# Mutations in a minibinder against a tRNA_anti-like protein

The target was tRNA_anti-like from a Saprospiraceae bacterium, possibly a single domain of the protein.

Target sequence: MKKILTFGLLIALLAGIYGYFQWNKPHKDTSKISADVVLDANDLLHAFESDESKANTQYLDKVIKVNGIIKQVENNESGKITLILATDGEMSSITCNFEPPAAKGLTQLRQGQQISIKGLCSGALMDDLMGNTVVLDRCSLAQK

Starting binder sequence: SVRELIEILERLERELARRPRFRWIARKLERLIRVFKEAGLASEEAYEKLMKVLERVVRFVFRR

Predicted structure:
């Protein structure tokens, strides 16, 4: 019984993931959208660590500008780029997803560079084992 | 069982790794799974911790 329920859950999960991804279309980046809030990567992470509910009220589904230091640059298929910004904790970070055309030229970026990123805050994954990560989607480079 | 839960997490990791948006989760999951498998952790405590991870990842991925 438990094994059948486990397999059933797995199948439903995989089907849901597949269907969800098939339905989502790329959206325009945030380059032409004004950011209402500007803060450092550490301040954003600490806001979620301090009070996730309040941080969601302030930032979730909002376009924000985050200043930080690049921890990692990941080149992905179809010209997509993931930038990971360093935060105070070793297991914590800000993950920034870029799609073309906003991802153009970002392969030149390196770990340790200071950068400003504008993106849609899509939430955070907060867990003791996985670490704490705040996610920005539809990102673009910002100045200042 | 912990073994069955690890099998679910491994499948989830592979599916998330196919999407750049969620690939960072897949990397964290892969490391976590490796630690638990290599340590041979099968306690009730290990099960509870892995179940929380599964729940949190699923909620994050399917959030609207």
């Amino acid at each position: 019984m438990k094994k059948i329920l486990t397999f059933g859950l797995l199948i439903a999960l995989l089907a849901g993931i597949y269907g969800y991804f098939q339905w989502n279309k790329p959206h325009k980046d945030t380059s032409k959208i004004s950011a209402d809030v500007v803060l450092d990567a550490n301040d954003l992470l600490h806001a979620f660590e301090s009070d996730e509910s309040k941080a969601n009220t302030q930032y979730l589904d909002k376009v924000i500008k985050v200043n930080g230091i690049i921890k990692q640059v990941e080149n992905n298929e179809s010209g997509k780029i993931t930038l990971i910004l360093a935060t105070d904790g070793e297991m914590s970070s800000i993950t920034c997803n870029f799609e073309p055309p906003a991802a153009k030229g970002l392969t030149q970026l390196r770990q340790g560079q200071q950068i400003s990123i504008k993106g849609l805050c899509s939430g955070a994954l907060m867990d003791d084992l996985m670490g704490n990560t705040v996610v920005l989607d539809r990102c673009s480079l910002a100045q200042k | 069982s912990v073994r069955e839960l690890i099998e679910i997490l491994e499948r989830l990791e592979r599916e998330l790794a196919r999407r750049p948006r969620f690939r960072w989760i897949a990397r964290k999951l892969e490391r976590l799974i490796r630690v638990f498998k290599e340590a041979g952790l099968a306690s009730e405590e290990a099960y509870e911790k892995l179940m929380k991870v599964l729940e949190r990842v699923v909620r994050f991925v399917f959030r609207r």

All structures and effects on binding were computed rather than measured, and are best read as plausible estimates.

## The second helix and its approach to the target

Arg21Lys, in the binder's second helix, made no appreciable difference to the prediction, and the starting sequence remained the working design. Both side chains formed a salt bridge with target Asp137, suggesting that either long, positively charged residue could serve this carboxylate.

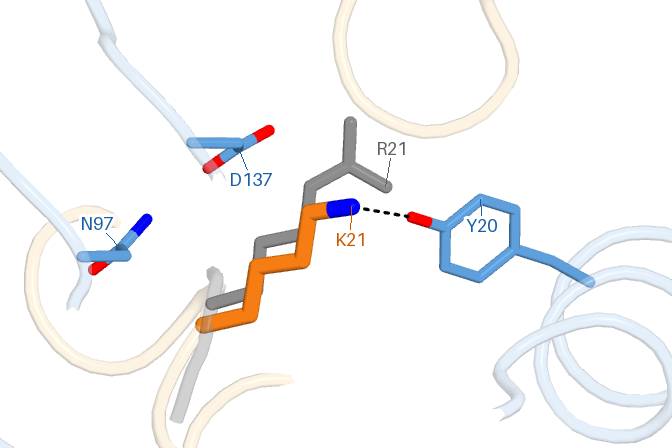
Arg21Lys beside target Tyr20, Asn97 and Asp137, with the old side chain in gray, the new one in orange and target residues in blue. In every panel, a dashed line is a polar contact in that particular model; the text follows the consensus of the predictions, so the two can differ.

Arg27Tyr with Lys28Val, farther along that helix, came out far behind in the prediction. Arg27 had formed a salt bridge with target Glu74, while Lys28 had lain against target Met130 and hydrogen-bonded to the backbones of Met91 and Met130. The variant could not be placed reliably on the target, perhaps because both positive charges were gone and the valine side chain cannot donate hydrogen bonds.

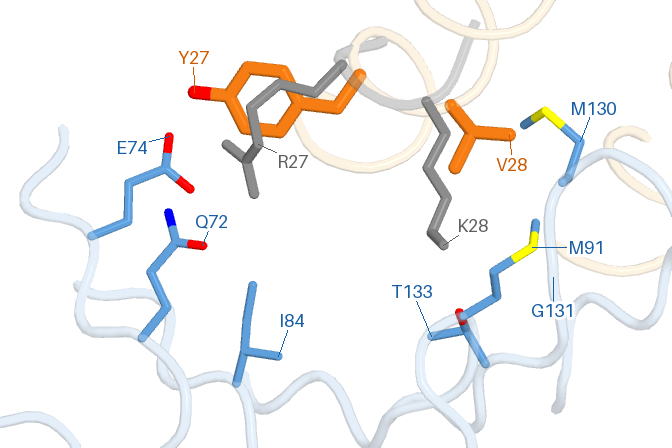
Arg27Tyr and Lys28Val, laid onto the earlier pose, near target Glu74, Met91 and Met130.

Arg18Met with Arg19Val, at the end of the first helix and in the following loop, was computed to be neutral and was not kept. Position 18 only grazed target Glu77 in either form. The shorter valine gave up most of Arg19's contact with target Phe21, while binder Arg63 gained a possibly compensating hydrogen bond to the backbone of target Ser122.

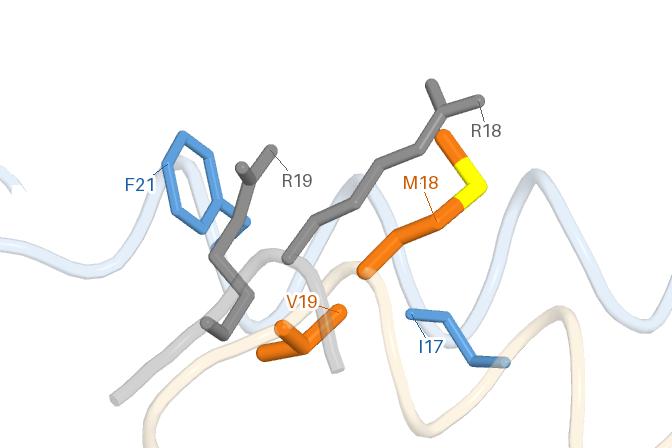
Arg18Met and Arg19Val with target Ile17 and Phe21.

## The surfaces around target Asp127 and Phe21

Val53Ser with Leu54Tyr, in the third helix, was predicted to stabilize the complex and became the working design. Ser53 exchanged valine's nonpolar contacts with target Leu129 and Met130 for a hydrogen bond to Asp127. Tyr54 reached target Leu13, whereas leucine had lacked a consistent partner. Binder Leu32 and Val57 also gained contact with target Met130, and binder Arg56 bonded to the target's Met126 backbone, although binder Lys49 lost its packing against target Leu129. Either the new hydroxyl at 53 or the larger ring at 54 could have been responsible.

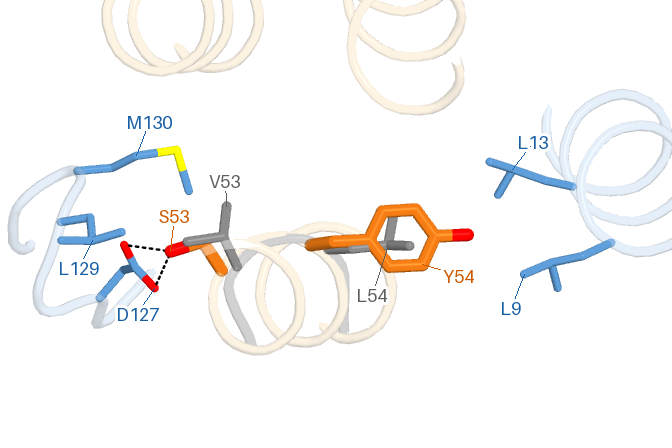
Val53Ser and Leu54Tyr with target Leu13, Asp127, Leu129 and Met130.

Arg21Lys, repeated on this background, again left predicted binding about level and was not adopted. Lysine preserved the salt bridge with target Asp137 but lacked the hydrogen bond that arginine now made to target Tyr20, implying that this bond added little.

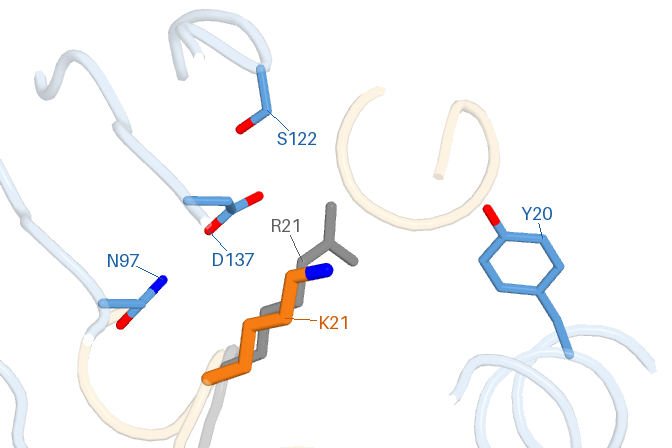
Arg21Lys among target Tyr20, Asn97, Ser122 and Asp137.

Phe22Trp, in the second helix, brought neither a predicted gain nor a loss, so phenylalanine stayed. It had touched target Tyr20 and Phe21, whereas tryptophan touched only Phe21. The larger ring apparently offered no advantage against this aromatic patch.

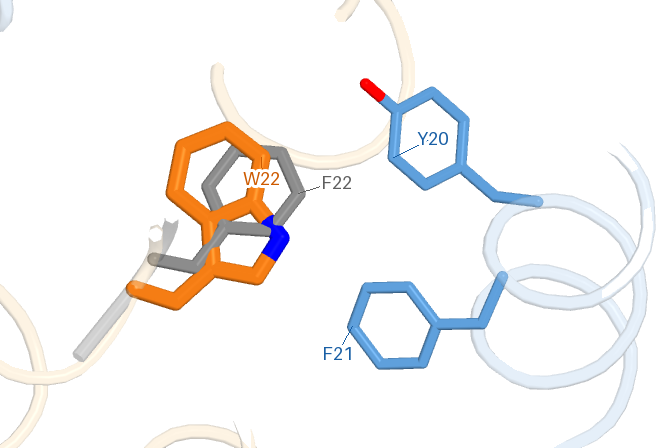
Phe22Trp beside target Tyr20 and Phe21.

## The binder's helices and the target's Leu129–Met130 loop

Leu29Phe with Phe36Ala, both in the second helix, was computed to be unfavorable. Position 29 still rested against target Met130, but alanine lost the contact that Phe36 had made with target Leu129. Reduced nonpolar coverage of the loop or awkward bulk at 29 could have contributed.

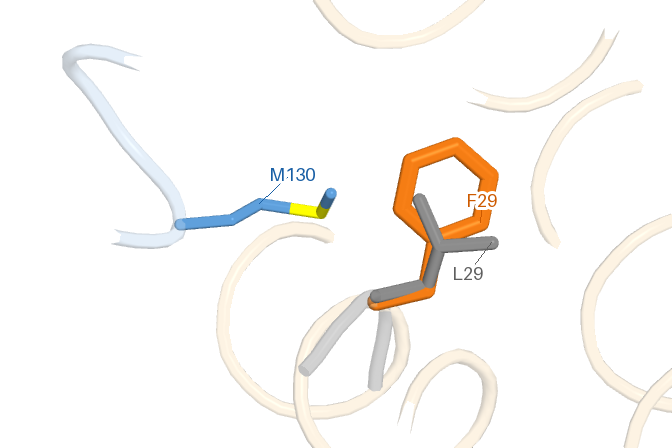
Leu29Phe beside target Met130.

A large predicted loss followed Ser1Tyr with Leu16Val, at the N-terminus and in the first helix. Neither position engaged the target consistently before or after, so direct contacts did not explain it. The binder shifted, gaining contacts with target Leu125 and Leu129 while losing others with Asn76, Lys80 and Met130. Valine, which suits helices less well than leucine, may have altered the binder's own packing.

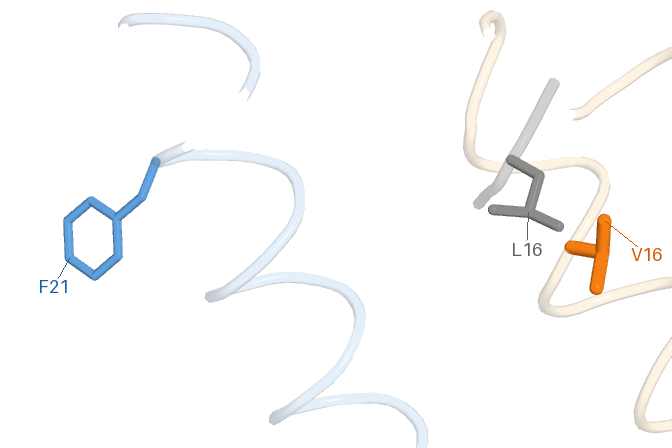
Leu16Val with target Phe21.

Leu32Val with Arg56Asn, in the second and third helices, came out ahead in the prediction, and both mutations were carried forward. Valine maintained leucine's contacts with target Leu129 and Met130. Asparagine kept the hydrogen bond to the target's Met126 backbone and added one to Asp127, against which arginine had simply rested. Elsewhere, binder Ile25 met target Leu125, and binder Phe60 left target Gly123. The compact amide may have fitted this polar site better, though its effect was not isolated.

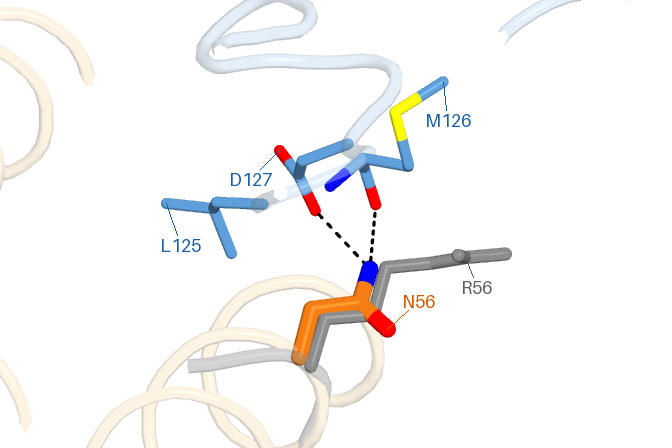
Arg56Asn with target Leu125, Met126 and Asp127.

## The charged and nonpolar contacts of the second helix

Arg21Ala with Phe36Leu was predicted to diminish binding sharply. Alanine removed the salt bridge with target Asp137, and leucine did not maintain the ring's contact with target Leu129, which binder Lys49 now met. Loosening both ends of the helix at once may explain the size of the loss.

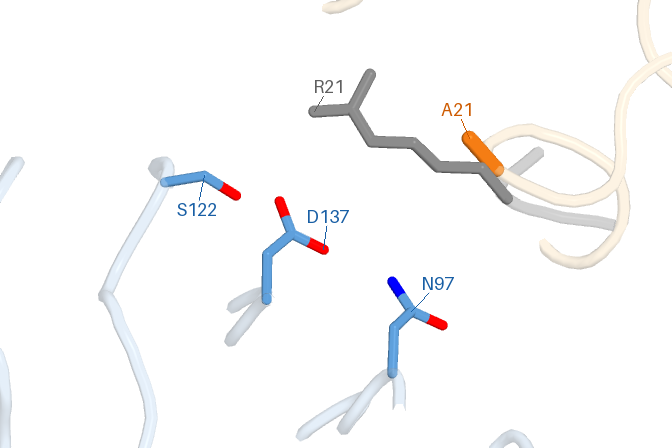
Arg21Ala near target Asn97, Ser122 and Asp137.

Lys28Arg alone was predicted to destabilize the complex. Arginine kept the packing and backbone hydrogen bond at target Met130 and added bonds to target Ser93 and Thr133. However, the bond to the target's Met91 backbone disappeared, as did the contact between binder Val32 and target Met130. Lysine's small ammonium group seemed better suited to bridging the two backbone sites than the broad guanidinium, despite their equal charge.

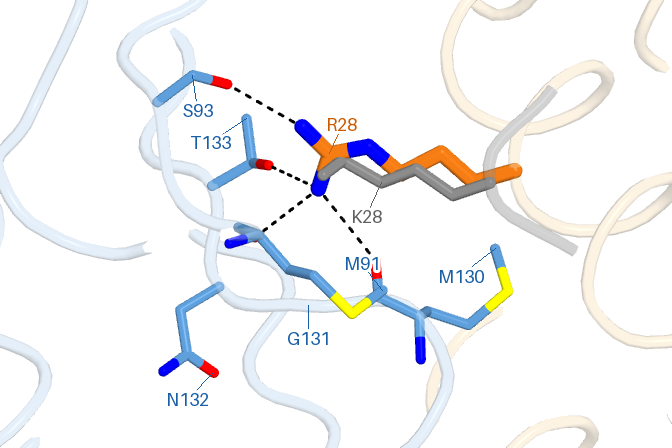
Lys28Arg among target Met91, Ser93, Met130 and Thr133.

Arg27Phe with Lys49Pro fell behind the working design in the prediction. Phenylalanine found no lasting contact to replace the salt bridge with target Glu74, while position 49 continued to brush target Leu129. The binder moved, and its Arg23 lost a hydrogen bond to target Asn76. The missing charge was one plausible cause, and proline's disruption of the third helix another.

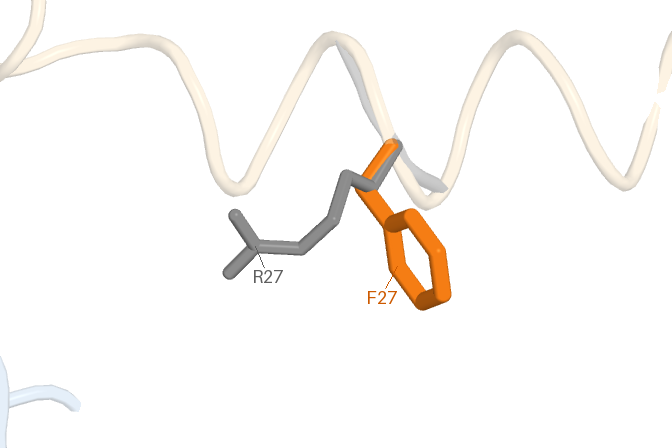
Arg27Phe, with the old binder laid onto the new pose and no target residue near enough to draw.

Arg21Phe with Leu29Met left the prediction essentially unchanged and was not retained. Instead of pairing with target Asp137, position 21 lay against target Lys80, Asn97, Phe98 and Glu99. Its backbone hydrogen-bonded to target Asn76, while binder Arg23 lost its own bond to that residue. Methionine at 29 contacted target Met130 as leucine had. The ring's new contacts may have offset the missing salt bridge.

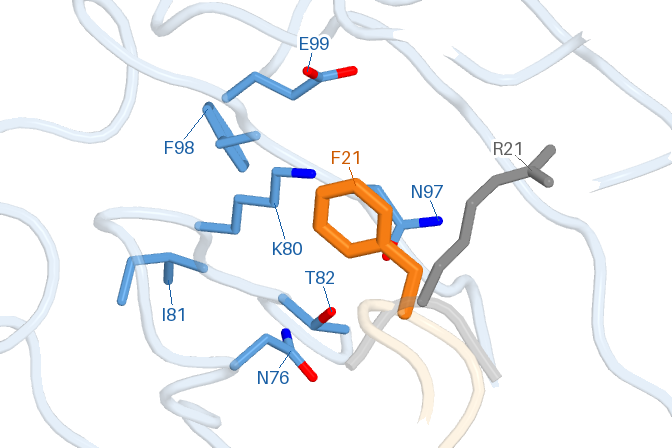
Arg21Phe, with the old binder laid onto the new pose, near target Asn76, Lys80, Asn97, Phe98 and Glu99.

Arg21Tyr with Leu50Glu was computed to be strongly unfavorable. Previously, Arg21 had paired with target Asp137, and Leu50, in the third helix, had just reached target Leu129. No dependable arrangement of the new complex emerged. Since an aromatic ring had been tolerated at 21, placing a charge at the formerly nonpolar position 50 was a reasonable suspect, although tyrosine's hydroxyl could not be excluded.

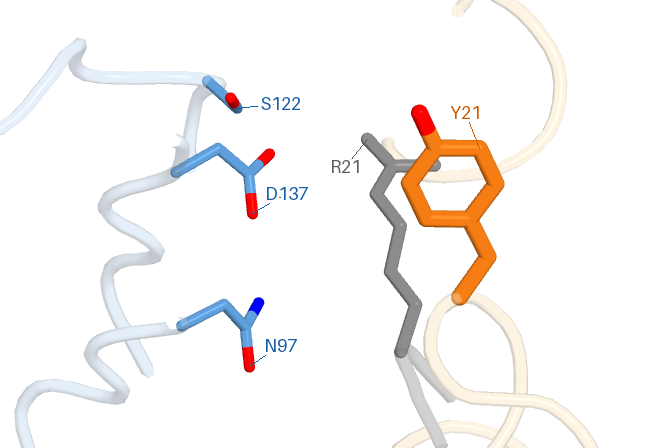
Arg21Tyr, laid onto the earlier pose, near target Asn97, Ser122 and Asp137.

Arg27Asp with Leu29Val produced a predicted loss. The salt bridge from position 27 to target Glu74 vanished, and valine scarcely reached target Met130, which leucine had packed against. Binder Pro20 and Arg23 also lost their contacts with target Asn76, and Arg23 its salt bridge with target Glu77. Aspartate may have been repelled by this acidic strand, with poorer packing at 29 possibly adding to the cost.

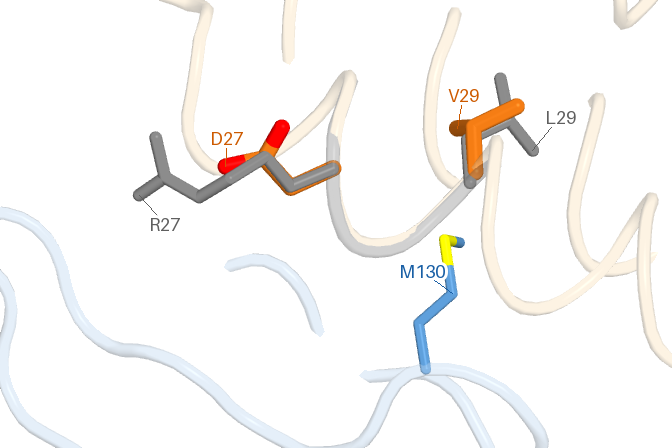
Arg27Asp and Leu29Val with target Met130, the old binder laid onto the new pose.

Phe36Ile came out about even in the prediction and was set aside. Isoleucine lost the ring's contact with target Leu129, but binder Lys49 settled against that residue. An aromatic side chain at 36 therefore appeared dispensable, cautioning against blaming the earlier paired losses on this contact alone.

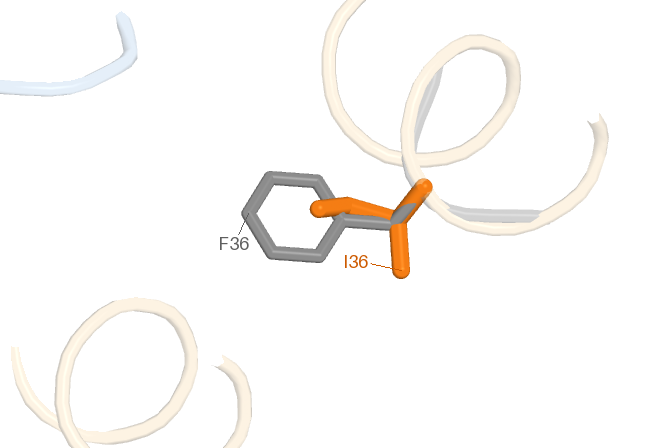
Phe36Ile, with the old binder laid onto the new pose and no target residue within drawing range.

## The C-terminus and target Ser122

Arg64Gln, at the binder's C-terminus, was predicted to boost binding and was kept. Arginine had hydrogen-bonded to the backbone of target Ser122, and glutamine bonded to both its backbone and its side chain. An amide can donate and accept hydrogen bonds, which probably suited this small polar site.

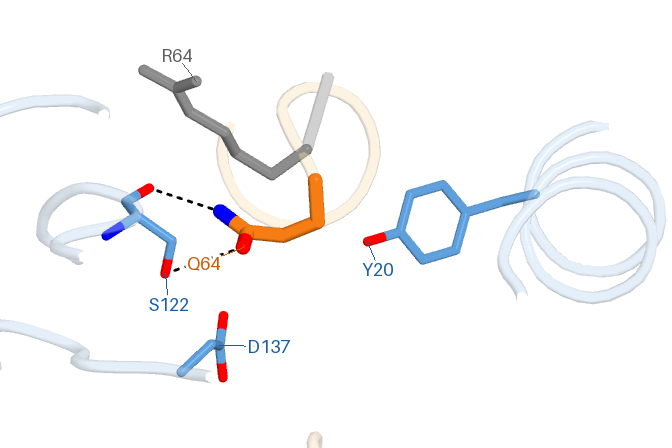
Arg64Gln, with the old binder laid onto the new pose, near target Tyr20, Ser122 and Asp137.

## The interface as a whole

The best design combined Leu32Val, Val53Ser, Leu54Tyr, Arg56Asn and Arg64Gln. It came out far ahead of the starting sequence in the prediction, with a confidently modelled interface, although Tyr54 was no longer among the consistent contacts.

Final binder sequence: SVRELIEILERLERELARRPRFRWIARKLERVIRVFKEAGLASEEAYEKLMKSYENVVRFVFRQ

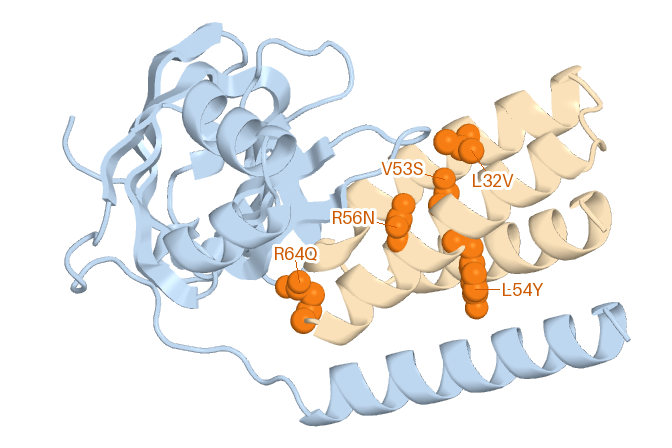
The final complex, with the target in pale blue, the binder in pale orange and side chains that differ from the start as orange spheres.

The predictions favored a binder that covered the target's nonpolar strands and adjoining loop with hydrophobic side chains. Binder Trp24, Ile25 and Phe60 gathered around target Leu125, binder Leu29, Val32 and Val57 around target Met130, and binder Phe22 met target Phe21. Positive charges faced the target's acids, with binder Arg21, Arg23, Arg27 and Arg63 paired to Asp137, Glu77, Glu74 and Asp61, respectively. Positions 23, 24, 25, 57, 60 and 63 were never mutated, so their roles rested on modelled contacts alone.

Lysine was preferred to arginine at binder position 28, and the favorable variants all introduced neutral hydrogen-bonding residues: Ser53 and Asn56 facing target Asp127, and Gln64 facing target Ser122. There was some latitude at binder positions 21 (lysine, or phenylalanine alongside Met29), 22 (tryptophan) and 36 (isoleucine).

The predictions argued against replacing binder Lys28 and, on the less certain evidence of paired mutations, against removing the positive charge at 27, shrinking 21 and 36 together, or combining Phe29 with Ala36. Variants carrying valine at 16, proline at 49 or glutamate at 50 were also disfavored, suggesting that helical positions with little or no target contact still helped hold the interface in shape.